# A helical minibinder against nuclear transport factor 2

The starting design was a 71-residue minibinder with two helices, the second lying along nuclear transport factor 2 from Schizosaccharomyces pombe. All structures and binding outcomes here were computed, and none was measured experimentally.

Target: MADYNALATQFTQFYYQTFDSDRSQLSSLYREESMLSFEGAQLQGTKAIVEKLVSLPFQRVQHRISTLDAQPTGTTGSVIVMVTGELLLDEEQMAQRYSQVFHLVNNNGNYYVLNDLFRLNYG

Starting binder: NNLREALRREVKRIYRRFREPLRRMLRAVRAARRAAGPGSENDEELEEIEEAIEAMLRRLQRALIYLFAQI

Predicted complex (target, then binder):
């Protein structure tokens, strides 16, 4: 709580480890009120979000964090996180650059993603 | 549902048809660069071609991901 940077870093690393290992397991990190914007497509709720992520056209994926910025978003322990990084997909050698924003909310010591914005960077 | 799945399969099939010639070209350029030797004038010209092919492959993959996001 006092160290929102450490929280944001640890959560984001866990999120990507889970995503890269088996993204169908991300359901516990979202709630019915959670929203995902993925390349402009808007999804709400755990089922819709995870189904979209599982549907994405890659089997192997690796996230590599380049930068991470975090700020508290109030007095309740919630945190906004902005990530820039690289994705390595399947057998392609060339990474895709991306940006992602997480809004992390504390629920009795367990954090979940309330808002999630993801974009591949063009250029 | 079955229509979305069928569409996803077709988009993937088309993606692979465009990707494979680009991958063959990339392998050929990389082999030519190895034969030319680092720092040669031919290597520098082939480097620009390699980078262009890599950029095309990145754009193709982004389009695939974008389309799957919409489906």
């Amino acid at each position: 709580m006092a160290d929102y940077n450490a929280l944001a870093t640890q959560f984001t690393q866990f999120y990507y480890q889970t995503f890269d290992s088996d993204r169908s397991q991300l359901s516990s990190l979202y709630r019915e009120e959670s929203m995902l914007s993925f390349e402009g497509a808007q999804l709400q709720g755990t089922k819709a979000i995870v189904e979209k992520l599982v549907s994405l056209p890659f089997q192997r994926v690796q996230h590599r964090i380049s930068t991470l910025d975090a700020q508290p978003t109030g007095t309740t322990g919630s945190v906004i996180v902005m990530v820039t990084g690289e994705l390595l997909l399947d057998e392609e050698q060339m990474a895709q650059r991306y940006s992602q924003v997480f809004h992390l909310v504390n629920n009795n010591g367990n954090y979940y993603v309330l808002n999630d914005l993801f974009r591949l960077n063009y250029g | 549902n079955n229509l979305r799945e069928a569409l996803r399969r077709e988009v993937k099939r088309i993606y692979r048809r465009f990707r494979e010639p680009l991958r063959r070209m990339l392998r050929a350029v990389r082999a030519a660069r190895r034969a030319a030797g680092p720092g040669s004038e031919n290597d520098e010209e082939l480097e620009e071609i390699e980078e262009a092919i890599e950029a095309m492959l990145r754009r193709l993959q982004r389009a695939l991901i974008y389309l799957f996001a919409q489906i």

Near the binder's C-terminus, L64, I65, F68 and A69 covered a hydrophobic patch formed by target F38, L56, P57 and L120. Earlier turns of that helix rested on target M94 and Q96, while the first helix made salt bridges to target E91 and E92.

## The F38 patch and the M94 loop

Step 1 was R30S+I65L+A69E. Binder R30 had no steady contact, I65 sat against target F38 and L120, and A69 touched F38 and made a backbone hydrogen bond to target K52. The combination was predicted to destabilize the complex severely and was dropped. No reliable pose emerged, though a charge beside F38 could well be costly.

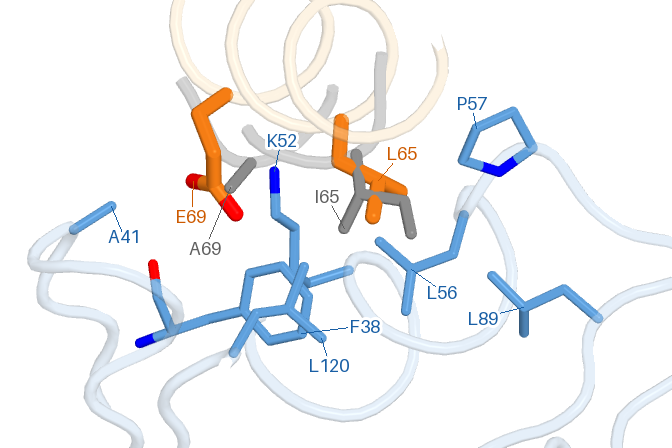
A69E and I65L near target F38, K52 and L120, with old side chains in gray, new ones in orange and target residues in blue. Here and below, any dashes link polar atoms that lie close in one sampled model; only those that persist from model to model count as bonds in the text.

In step 2, R23K+E54L replaced an arginine paired with target E91 and a glutamate resting on target M94. Predicted stability hardly moved, so the starting sequence remained the working design. The lysine lost the salt bridge, and the leucine only grazed M94.

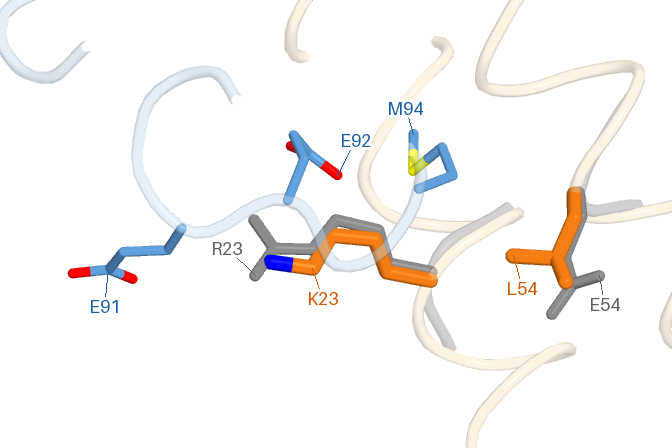
R23K and E54L beside target E91, E92 and M94.

Step 3 tried N1S+E54L+A55V, where only E54 had a steady partner, target M94. This variant was expected to be a stronger binder and became the working design. Both L54 and V55 met M94 as binder L57 let go, while I65 gained target P57 and Y66 gained target E39. Nonpolar groups around the methionine plausibly helped, although no change was isolated.

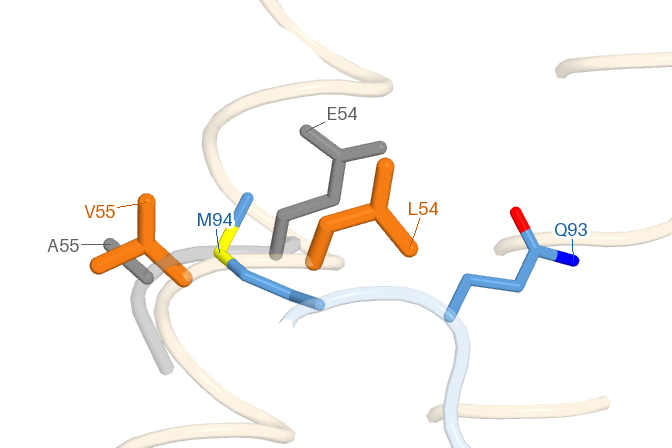
E54L and A55V with target Q93 and M94.

## Around P57 and the edges of the site

Step 4, R19Y+L64F+F68Y, altered an arginine bridging target E91 and E92 and two residues lying on target P57. A far weaker binder was expected, and it was discarded. Y19 merely brushed the acidic loop and F64 lost P57, whereas Y68 kept its predecessor's contacts. Lost charge pairing and poorer packing may both have contributed.

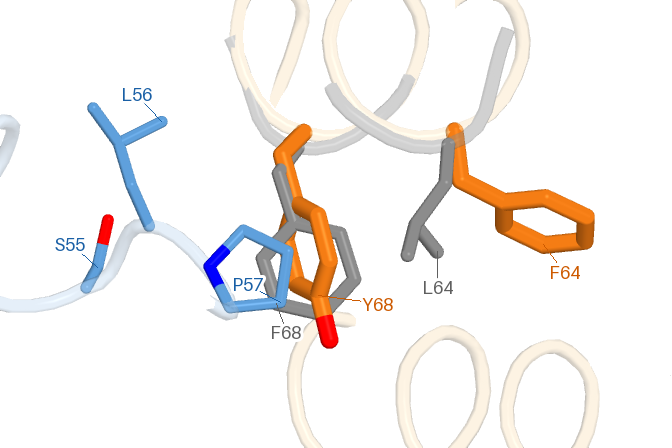
F68Y and L64F near target S55, L56 and P57.

L54E+V55M+F68M, step 5, changed two residues on target M94 and the ring on target P57. The set was predicted to destabilize the complex and was not kept. E54 and M68 retained their partners, but M55 scarcely reached M94 and binder I65 lost P57, suggesting a looser fit at both patches.

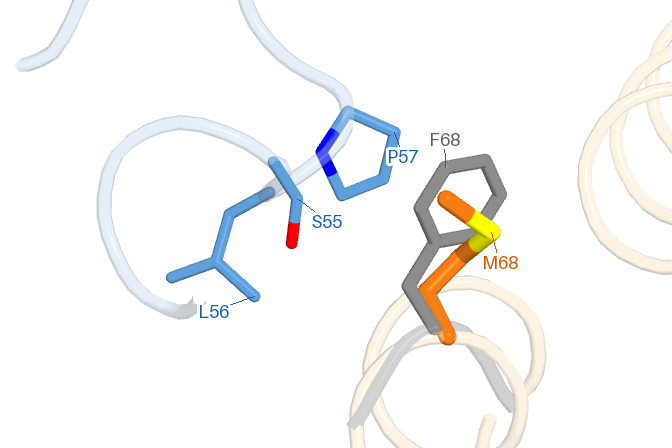
F68M beside target S55, L56 and P57.

Step 6 made E48K+L67A at positions with no lasting target contact. The binder was expected to be about as strong as before, and the working design stood. Neither new side chain engaged the target, though contacts shifted around its C-terminus.

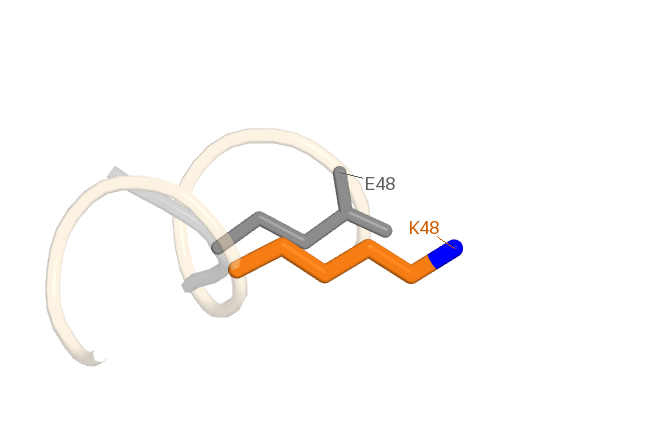
E48K, with no target residue near enough to draw.

Step 7 was I65Y+F68L. The isoleucine had touched target F38, P57 and L120, and the phenylalanine had shared P57. The prediction was a heavily destabilized complex, so both changes were left behind. Without a dependable pose, disrupted hydrophobic packing is only a guess at the cause.

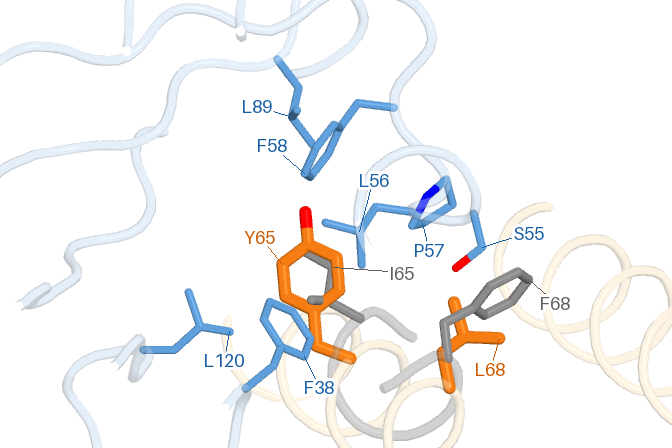
I65Y and F68L among target F38, P57 and L120.

## From Q96 to the target's C-terminus

In step 8, R23N+R58S+F68D replaced the partners of target E91 and E92, of M94 and Q96, and of P57, respectively. The result was expected to be a weaker binder and was set aside. N23 made no salt bridges, S58 still hydrogen-bonded to Q96, and D68 stayed on P57. Removing positive charge near an acidic loop and putting a carboxylate on proline were both plausible costs.

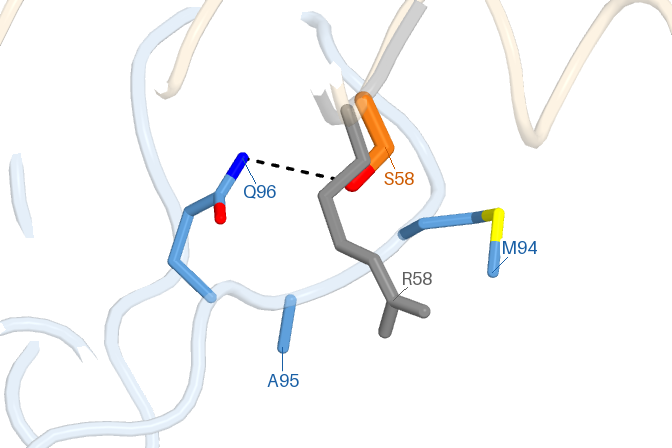
R58S with target M94, A95 and Q96.

Step 9, R62V+I65Y+A69Y, changed an arginine contacting target L120, N121 and Y122, plus both residues on target F38. Together they were predicted to destabilize the complex greatly, and none was retained. The binder could not be placed reliably; two tyrosines may have been too bulky for the original fit.

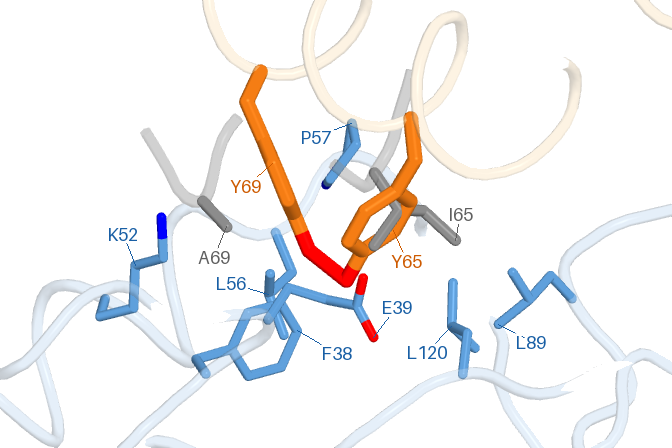
I65Y and A69Y near target F38, K52 and L120.

Step 10 introduced A52D+Q61M+Y66W. Binder A52 had no steady partner, Q61 touched target L89 and hydrogen-bonded to Q96, and Y66 lay against target E39. These changes were predicted to stabilize the complex and entered the working design. M61 gave up the hydrogen bond but packed against L89 and E92, W66 stayed on E39, and D52 remained free. A flexible nonpolar chain beside L89 or a broader ring over E39 could explain the gain.

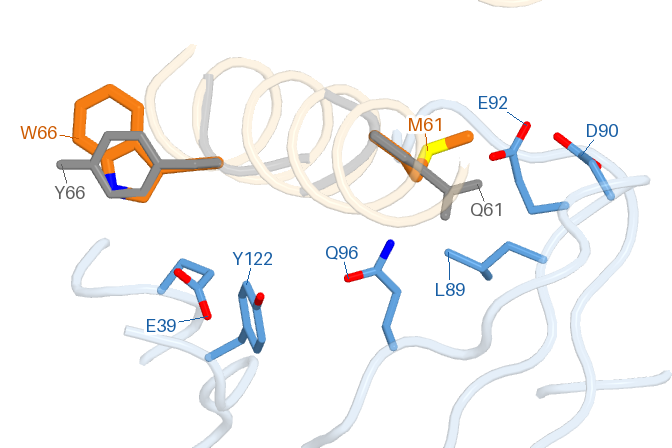
Q61M and Y66W with target E39, L89, E92 and Q96.

Step 11 was K12I+R62N+I65A. K12 had rested on target P57, R62 on L120 and Y122, and I65 on F38, P57, F58 and L120. This variant was expected to be a much weaker binder and went no further. Its pose was uncertain, but alanine would presumably leave much of the isoleucine's space unfilled.

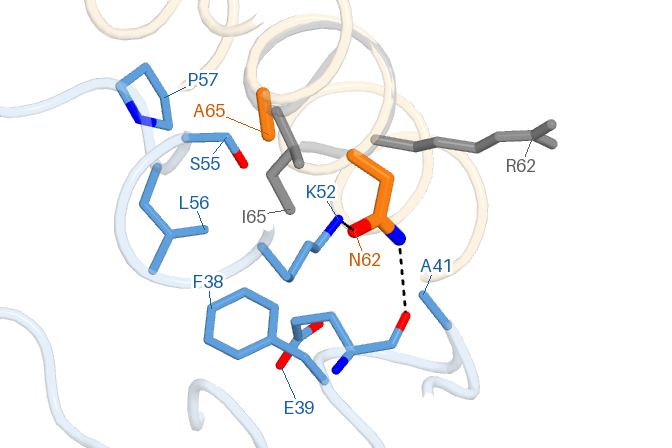
I65A and R62N near target F38, E39 and P57, with the old binder overlaid on the new pose.

With K12M+R27D+R59D, step 12 replaced the lysine on target P57, an arginine without steady contact, and another hydrogen-bonded to target Y122. A stronger binder was expected, and all three were carried forward. M12 only skimmed P57 and neither aspartate engaged the target, while binder R19 gained a salt bridge to target E92 and R23 lost one to E91. These contacts do not readily explain the improvement.

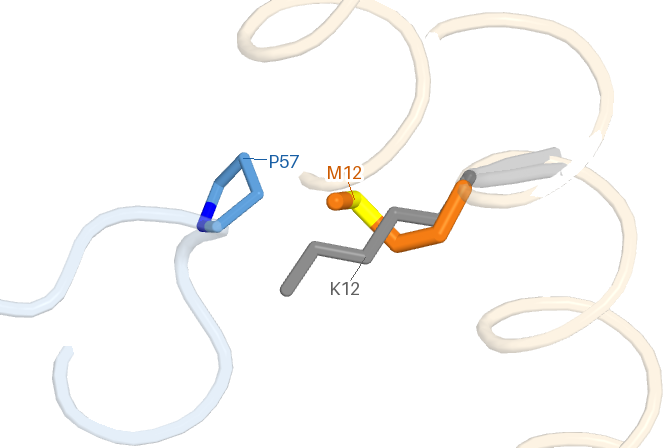
K12M beside target P57.

## Along the second helix

Step 13 combined R16E+E51Y+F68M. R16 had no regular partner, E51 grazed target M94, and F68 covered target L56 and P57. The complex was predicted to be about equally stable, leaving the working design unchanged. Y51 settled onto M94 while M68 lost L56, so a gain and a loss may have cancelled.

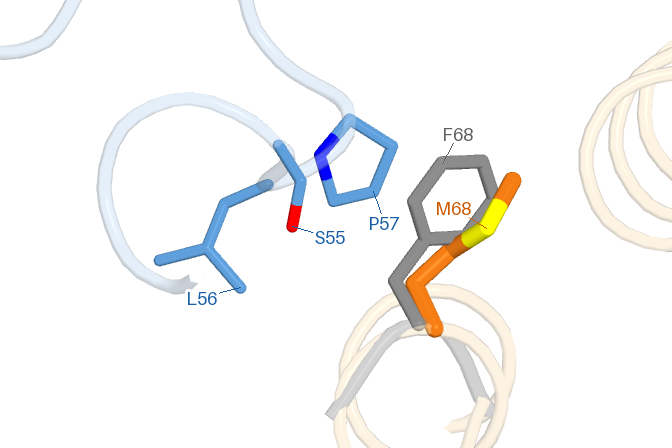
F68M next to target S55, L56 and P57.

In step 14, L54K+M61L+I71L altered residues lying on target Q93 and M94, on L89 and E92, and lightly against K52, respectively. The trio was predicted to destabilize the complex and was rejected. L61 and L71 kept the same partners, but K54 made only glancing contact. Thinner packing on the M94 loop was one possible cause, and leucine's branched shape at 61 another.

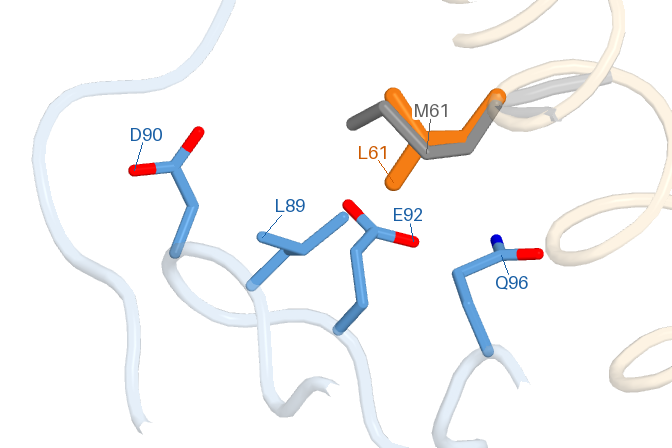
M61L with target L89, D90, E92 and Q96.

Step 15, L3E+E51Y, replaced a leucine with no steady contact and the glutamate at the fringe of target M94. Expected to be a slightly stronger binder, it became the working design. E3 stayed clear of the target and Y51 lay against M94, making aromatic packing on methionine the likelier explanation.

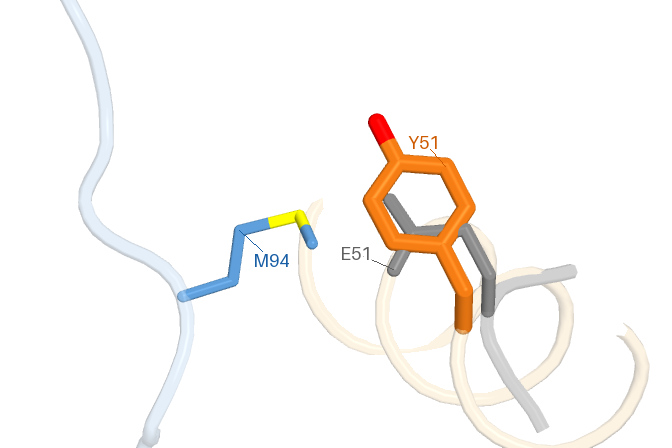
E51Y beside target M94.

Step 16 was R62T+I65Y+A69Y. R62 had contacted target L120, N121 and Y122, while I65 and A69 shared the F38 patch. The changes were predicted to destabilize the complex sharply and were not adopted. T62 reached target Q96, and the tyrosines spread to further hydrophobic residues, including target L87, F118 and L36. However, binder R58 and Q70 lost their hydrogen bonds to target Q96 and E39, suggesting that the large rings displaced the helix.

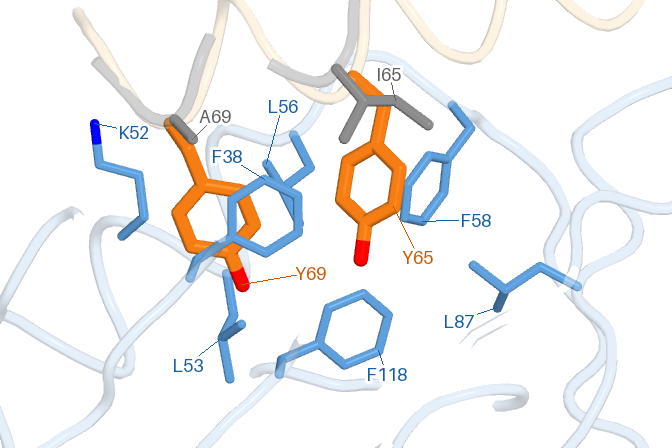
I65Y and A69Y among target F38, L56, L87 and F118.

## What this target wants

The best design came from step 15 and was expected to be a far stronger binder than the start. It carried N1S+L3E+K12M+R27D+E51Y+A52D+E54L+A55V+R59D+Q61M+Y66W.

Final binder: SNEREALRREVMRIYRRFREPLRRMLDAVRAARRAAGPGSENDEELEEIEYDILVMLRDLMRALIWLFAQI

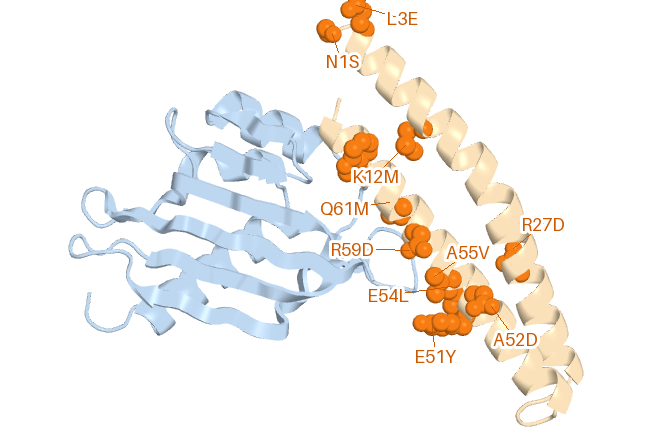
The whole final complex, with the target pale blue, the binder pale orange and side chains that differ from the start as orange spheres.

The predictions favored keeping the binder's fit over target F38 and P57: isoleucine at 65, a small alanine at 69, leucine at 64 and phenylalanine at 68. Every variant that changed I65 fared far worse, though each carried other changes too. Around target L89, Q93 and M94, the favored side chains were nonpolar or aromatic, namely binder Y51, L54, V55 and M61.

The best model also placed W66 on target E39, R58 at Q96, R62 along L120 to Y122, and R19 opposite E92. The predictions argued against combinations with bulky residues at 65 and 69, acids at 68 or 69, or a charge in place of L54. Touching more of the target was not enough to improve predicted binding when the existing fit was disturbed.